Target, nitrogen regulatory protein P-II from Magnetospirillum gryphiswaldense: MVMTAEEGPAKLVSIVTEAAVETLLLREIEAMGIDGYTIADVRGRGTRGRRSGSWDASASIRVDVVCAPVRAEALALRVKERFAPGYALFIFICDAWVP

Starting nanobody (VHH): QVQLQESGGGLVQAGGSLRLSCAASGSISNALMLGWYRQAPGKQRELVAAILGGDDTDYANSVKGRFTISRDNAANTVYLQMNSLKPEDTAVYYCNVYLRRGDDGLTAYWGQGTQVTVSS

This is the structural model for those sequences.
């Protein structure tokens, strides 16, 4: 992947949210200079309170991105800013290594 | 509320340099992230450069080696030094700051933007 991840330390950013925001979320990811991502339809149940409410068991997606650590943090902050007020949203970041 | 004001934009010939400044009306020393974005006509806003609170930086591939982000916490100012400018750098440049509010709160502030035009 020419655009991403250089070899070495990286982060996996996983964003679980309502399927309705997919197009907007992908635009934000692309605005970060990230053109590689994976999208899955998912089901689940949240155990943590959020300002906008609880998880809806229908129509959720998970979007995964691997990118450099600073860009991963920038993406997470932007996604929280844009989507957390109005949508169910869960983000986690894991250490990764790109061979 | 923090207000951000960009300055330093203008018209410059290709190969030239500009330094953008973003003055904040409040402290940025505790910012989670400081950044510059740009938006060219007909395109979506894109990240240009960012500093995390621990001073780690990242840059869009199109500007690496030519642009440098920095900050002066005492002056509450974020800078973008732009060297070797190209016509494709023409855009409105926006600074932004993310601040933590409480344990899990996040507030983002955005400037009004400053125009940079690079003539060939």
């Amino acid at each position: 992947m020419v655009m991403t991840a250089e070899e070495g330390p990286a982060k996996l950013v996983s964003i679980v949210t309502e399927a309705a925001v997919e197009t907007l979320l992908l635009r934000e990811i692309e605005a970060m200079g990230i053109d590689g991502y994976t999208i899955a339809d998912v089901r689940g149940r949240g155990t943590r309170g959020r300002r906008s409410g609880s998880w809806d068991a229908s129509a959720s997606i998970r979007v995964d991105v691997v990118c450099a650590p600073v860009r991963a943090e920038a993406l997470a902050l932007r996604v929280k800013e844009r989507f957390a007020p109005g949508y169910a949203l869960f983000i986690f970041i894991c250490d990764a290594w790109v061979p | 509320q923090v207000q951000l004001q960009e300055s330093g934009g203008g018209l410059v010939q290709a190969g030239g340099s500009l330094r953008l400044s973003c003055a904040a009306s409040g402290s940025i020393s505790n910012a989670l992230m400081l950044g510059w974005y740009r938006q060219a006509p007909g395109k979506q806003r894109e990240l240009v450069a960012a500093i995390l609170g621990g001073d780690d930086t990242d840059y869009a591939n199109s500007v690496k080696g030519r642009f440098t982000i920095s900050r002066d916490n005492a002056a509450n100012t974020v800078y973008l030094q732009m060297n070797s400018l190209k016509p494709e750098d023409t855009a409105v440049y926006y600074c932004n700051v993310y601040l933590r509010r409480g344990d899990d709160g996040l507030t983002a502030y955005w400037g009004q933007g400053t125009q940079v035009t690079v003539s060939s």

The site is a helical surface where the target's hydrophobic V70, A74 and L77 sit among charged R71, E73, R78, K80 and E81. The binder's CDR2 covers the V70 end and CDR3 the E81 end, with CDR1 between them and the framework against target A31 and M32. Numbering is sequential along each chain, not an antibody scheme.

Nothing here is measured: both the structures and the binding effects are computed predictions. Each variant is compared with the parent sequence, meaning the best design so far.

## Variant 1: position 98

With Y to F at position 98, the binder likely ranks far below the parent sequence. In CDR3, Y98 packs against target L77, R78 and E81 and hydrogen bonds to E81, whereas F98 yields no reliable pose. Perhaps an aromatic ring needs its hydroxyl to suit these charged surroundings.

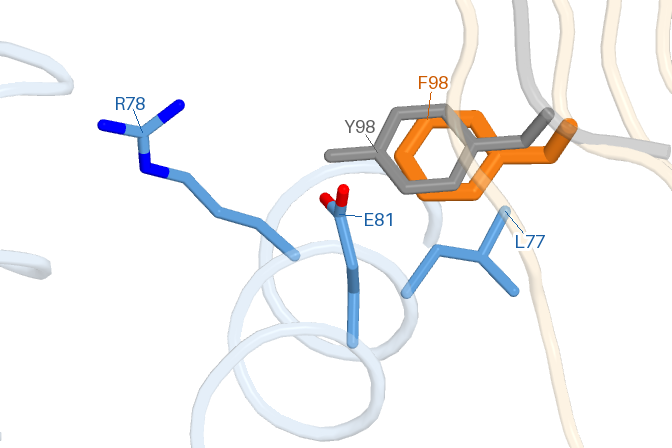
Y to F at position 98 beside L77, R78 and E81, with the old side chain gray, the new one orange and target residues blue. In every panel, a dashed line is a polar contact in that particular model; the discussion ignores those that don't recur across predictions.

## Variant 2: position 56

Swap D to R at position 56, and the binder is predicted to outperform the parent sequence. D56 in CDR2 only grazes target V70, while R56 forms a salt bridge with target E73. A long, positive side chain plausibly suits that acidic neighbor better than a short, negative one. This becomes the parent sequence.

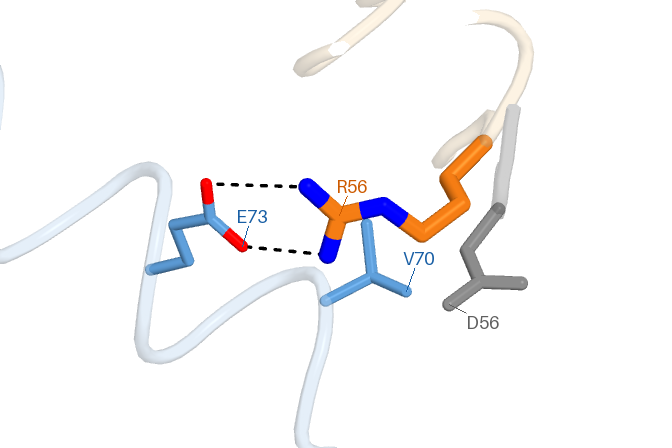
D to R at position 56, with target V70 and E73.

## Variant 3: position 33

Basically, M to F at position 33 pushes predicted binding sharply downward. M33 in CDR1 lies against target A74 and L77. F33 keeps only A74, and binder L106 also loses target K80. A rigid ring may fit this helix face less well than flexible methionine.

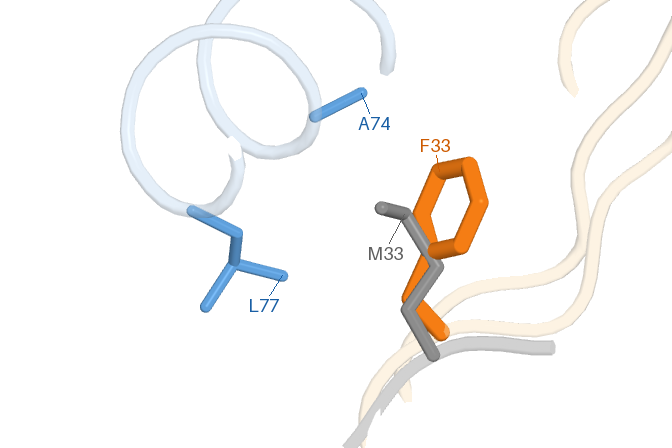
M to F at position 33, with target A74 and L77.

## Variant 4: positions 98 and 108

Introduce Y to I at position 98 and A to S at position 108, and you get an improvement in predicted binding. I98 keeps target L77 and E81 but gives up R78, while S108, also in CDR3, rests against E81 as alanine does. Binder M33 loses L77.

Compact, hydrophobic isoleucine may suit L77, and serine offers a small polar group near E81, but neither swap can be credited alone. Both carry forward in the new parent sequence.

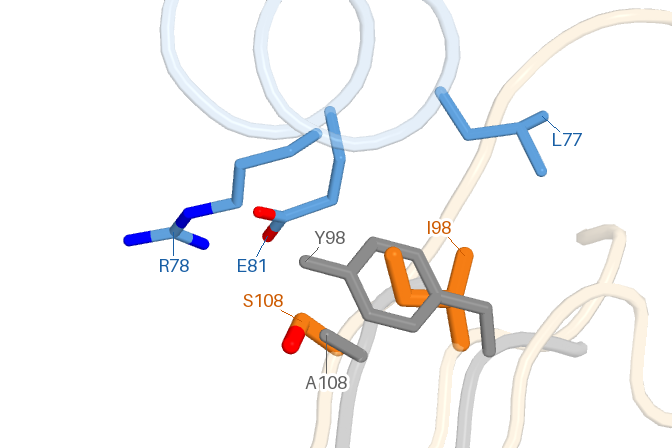
Y to I at position 98 and A to S at position 108, with target L77, R78 and E81.

## Variant 5: positions 56 and 58

This variant takes R to H at position 56 and D to E at position 58, and is predicted to be much the weaker binder. In the parent sequence, these CDR2 residues form salt bridges, R56 with target E73 and D58 with target R71. The variant has no dependable pose. Histidine is shorter and mostly neutral, and glutamate moves the charge outward, so either could be responsible.

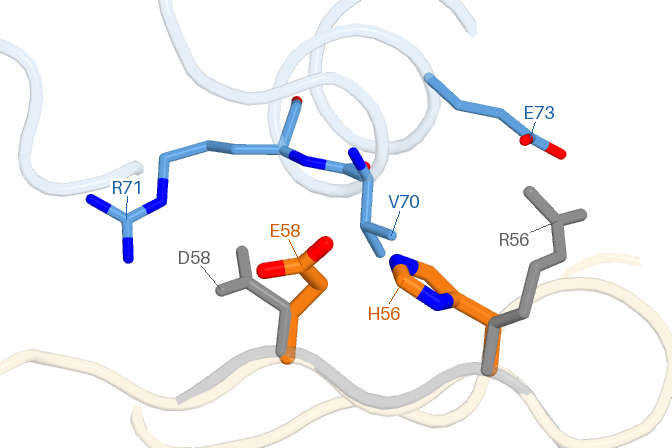
R to H at position 56 and D to E at position 58, overlaid on the parent pose with target V70, R71 and E73.

## Variant 6: position 106

With L to K at position 106, the binder likely ranks well below the parent sequence. L106 in CDR3 packs against target K80 and E81, but the model cannot place the lysine variant with confidence. Leucine probably covers those side chains' nonpolar stems, whereas lysine could be repelled by K80.

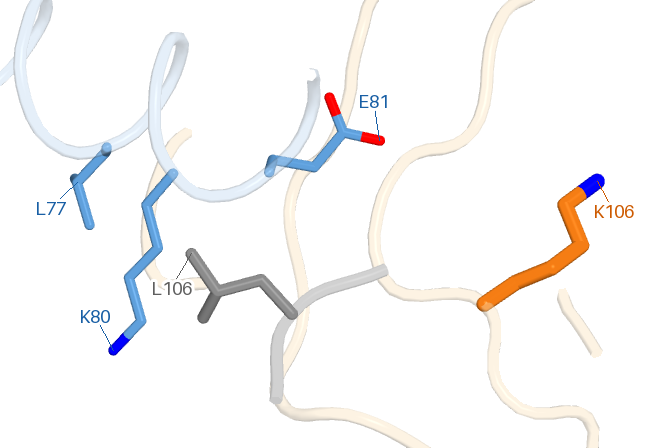
L to K at position 106, overlaid on the parent pose with target L77, K80 and E81.

## Variant 7: position 58

Given D to H at position 58, the binder badly underperforms the parent sequence in the prediction. The packing and salt bridge with target R71 disappear, and H58 meets target V70 in a different pose. That suggests the aspartate helps set the binder's orientation.

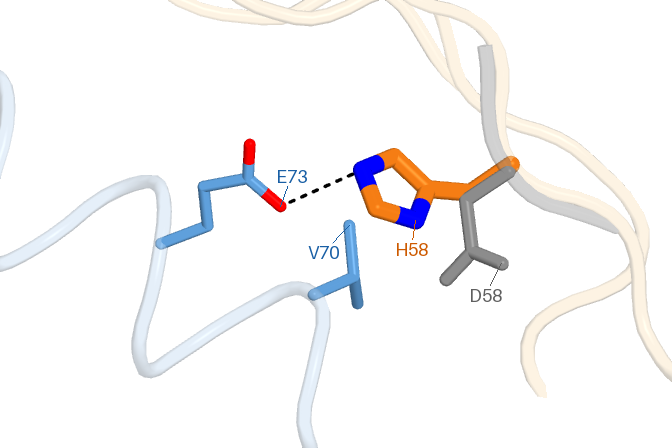
D to H at position 58, with the old binder overlaid on the new pose beside target V70 and E73.

## Variant 8: position 58

Swapping D to Y at position 58 drives modelled binding steeply downward. Again the binder docks differently, trading target R71 for V70. Tyrosine offers more surface but no negative charge to pair with arginine.

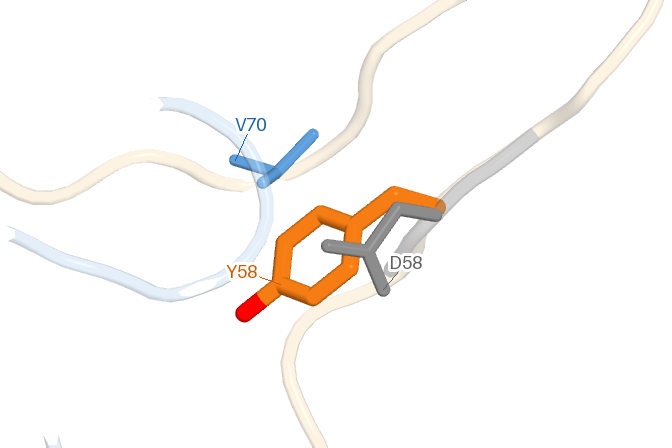
D to Y at position 58, with the old binder overlaid on the new pose beside target V70.

## Variant 9: position 59

Introduce Y to W at position 59 and you get a large decline in predicted binding. Y59 in CDR2 hydrogen bonds to target R71 through its backbone. W59 makes no consistent contact, and the pose shifts. Tryptophan has the same backbone atoms, so its bulk may be displacing them.

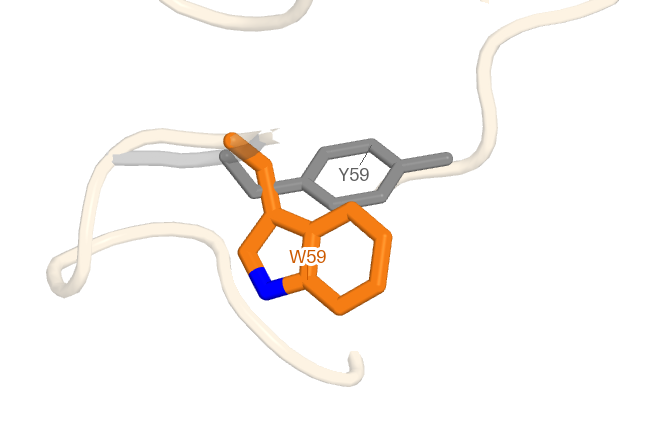
Y to W at position 59, with the old binder overlaid on the new pose.

## Variant 10: position 108

The variant with S to R at position 108 is expected to bind far more weakly than the parent sequence. S108 sits against target E81, and arginine leaves no trustworthy pose. Despite a charge that could pair with E81, it may be too large here or too near target R78.

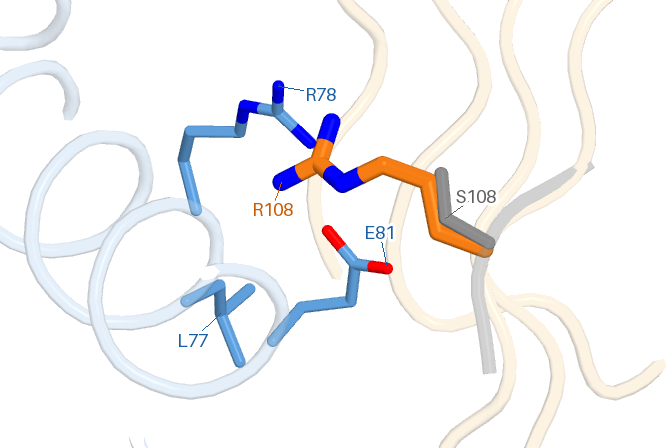
S to R at position 108, overlaid on the parent pose with target L77, R78 and E81.

## Variant 11: position 52

With L to Y at position 52, the binder likely falls far below the parent sequence. L52 in CDR2 packs against target E73 and A74. Y52 touches V70 and A74 instead, and binder M33 loses A74. The ring may crowd a patch that the two binder residues share.

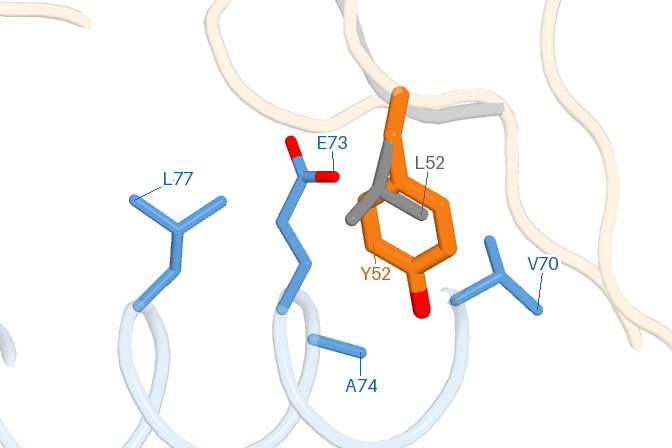
L to Y at position 52, with target V70, E73, A74 and L77.

## Variant 12: position 58

Swap D to L at position 58, and the binder is predicted to underperform the parent sequence. The bridge to target R71 goes, and L58 lands on target E73, A74 and L77 in another pose. That packing may explain why the drop is smaller than with histidine or tyrosine.

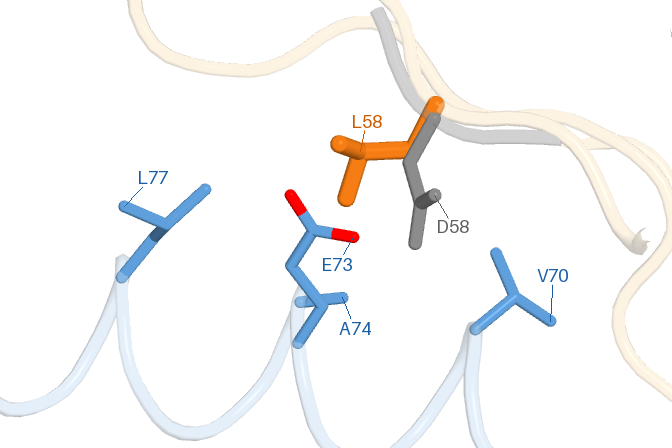
D to L at position 58, with the old binder overlaid on the new pose beside target V70, E73, A74 and L77.

## Variant 13: position 57

Basically, T to F at position 57 leaves predicted binding about where it is. Both side chains at this CDR2 position just brush target V70, so the ring seems to add nothing. The parent sequence keeps T57.

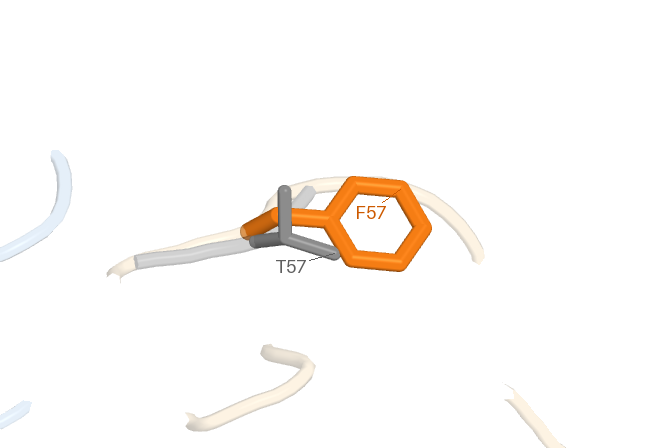
T to F at position 57.

## Variant 14: position 98

Introduce I to S at position 98 and predicted binding declines. Isoleucine packs against target L77 and E81, while serine hardly reaches E81. Binder Q44 gains a hydrogen bond to the backbone of target R27, apparently too little to offset the lost hydrophobic packing.

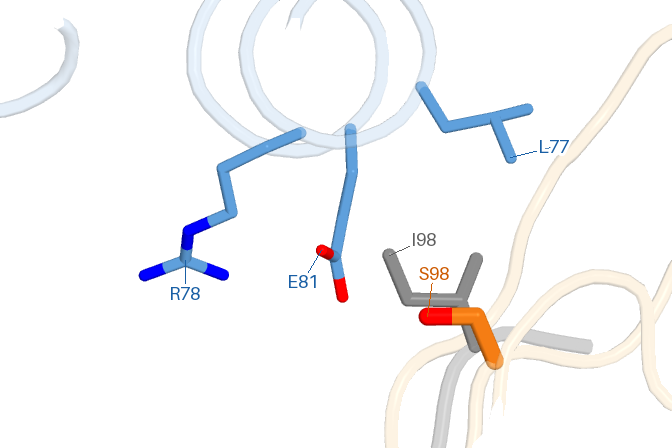
I to S at position 98, with target L77, R78 and E81.

## Variant 15: position 58

Built from the parent sequence with only D to E at position 58, this variant is predicted to be a much weaker binder. The pose in which D58 pairs with target R71 gives way to no reliable arrangement. The charge is unchanged, so side chain length probably matters too. This swap alone could account for the result in variant 5.

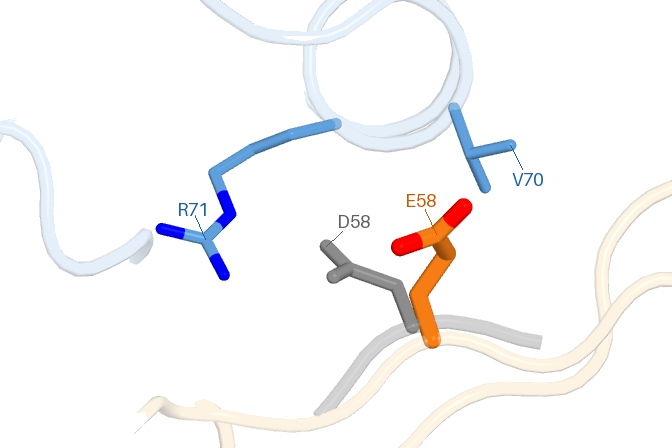
D to E at position 58, overlaid on the parent pose with target V70 and R71.

## Variant 16: position 107

With T to Y at position 107, the binder likely ranks far beneath the parent sequence. T107 in CDR3 only skims target E81, and Y107 has no stable contact. Binder R45 now sits near target R78, and repulsion may contribute, though the contacts leave so large a drop mostly unexplained.

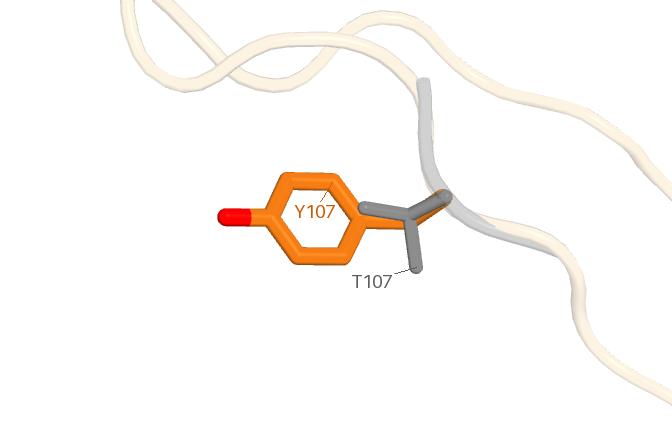
T to Y at position 107, with the old binder overlaid on the new pose.

## Variant 17: positions 33 and 52

Given M to F at position 33 and L to F at position 52, the binder is predicted to fall far short of the parent sequence. F52 adds target V70 to E73 and A74, but F33 only grazes A74 and L77, and binder I98 loses L77. Binder R45 gains a salt bridge with target E28 while approaching the like charge of R78. Two rings may overfill this patch, although their effects cannot be separated here.

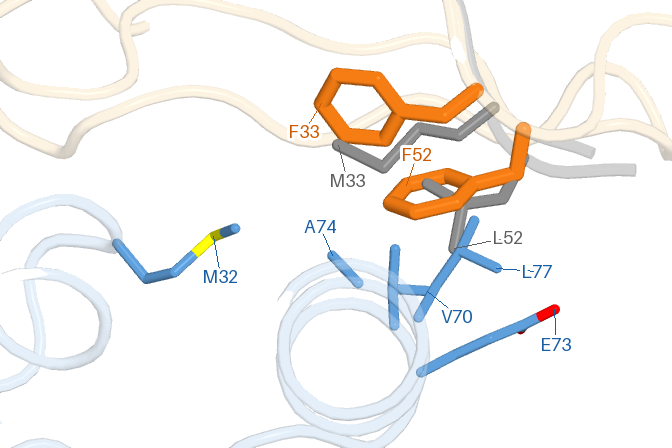
M to F at position 33 and L to F at position 52, with target M32, V70, E73, A74 and L77.

## Variant 18: positions 57 and 107

Together, T to I at position 57 and T to V at position 107 push computed binding a long way down. The threonines make only glancing contact with target V70 and E81, respectively, yet no convincing pose emerges without them. The contacts explain neither the loss nor which swap causes it.

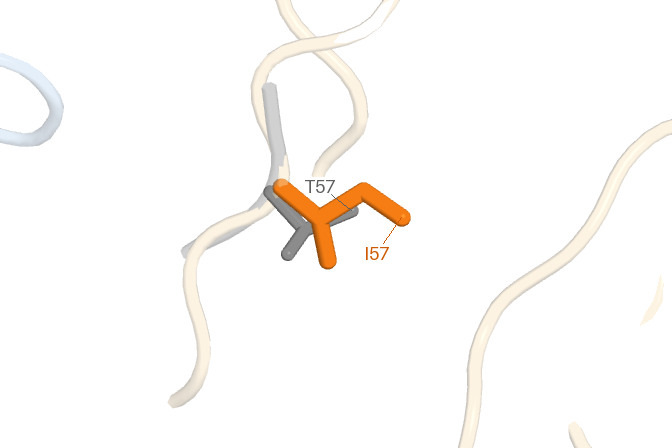
T to I at position 57, overlaid on the parent pose.

## Variant 19: positions 58 and 108

Introduce D to E at position 58 and S to Y at position 108, and you get a steep decline in predicted binding. D58 pairs with target R71 and S108 touches target E81, but the variant has no credible pose. E58 does this alone, so the result says little about Y108.

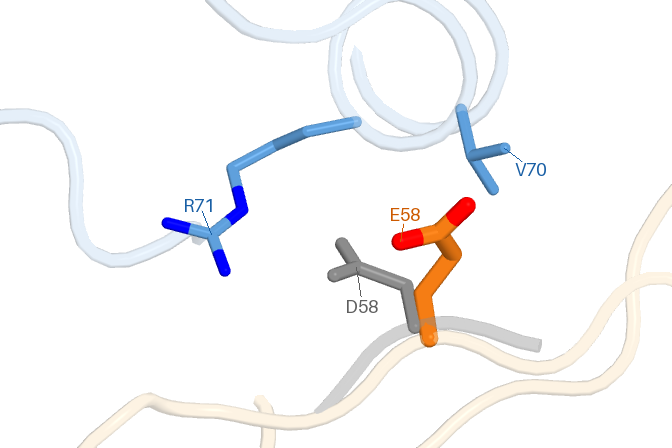
D to E at position 58, overlaid on the parent pose with target V70 and R71.

## What the predictions favor

The best design is variant 4, carrying D to R at position 56, Y to I at position 98 and A to S at position 108. It is predicted to bind far better than the start, with a confidently modelled interface.

Final sequence: QVQLQESGGGLVQAGGSLRLSCAASGSISNALMLGWYRQAPGKQRELVAAILGGDRTDYANSVKGRFTISRDNAANTVYLQMNSLKPEDTAVYYCNVILRRGDDGLTSYWGQGTQVTVSS

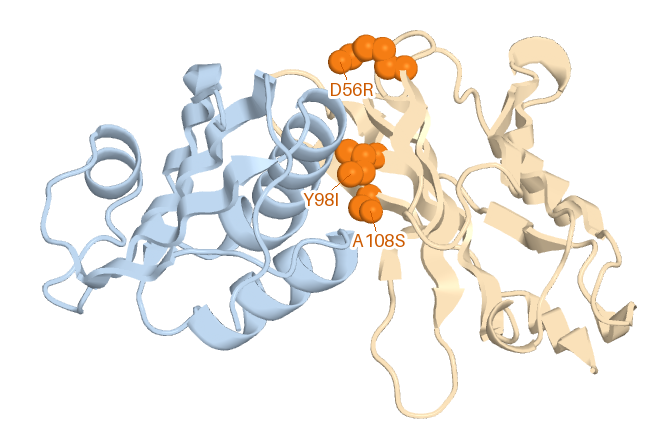
The final complex, with the target pale blue, the binder pale orange and side chains that differ from the start as orange spheres.

At the CDR2 end, the predictions favor two matched charges: binder R56 for target E73, and binder D58 for target R71. Position 58 appears to need aspartate's length as well as its charge. Keep Y59, whose backbone also holds R71.

Along the helix, they favor medium, nonaromatic hydrophobic side chains: binder M33 and L52 on target A74, I98 on L77, and L106 on K80 and E81. A small residue at 108 fits beside E81. Binder L32 on target L77, and binder L47 against target A31 and M32, complete the interface but are never varied.

Avoid aromatic rings at binder positions 33 and 52, phenylalanine or serine at 98, tryptophan at 59 and tyrosine at 107. Lysine at 106 and arginine at 108 also fare poorly in the predictions, so an acidic neighbor alone does not justify adding a positive charge.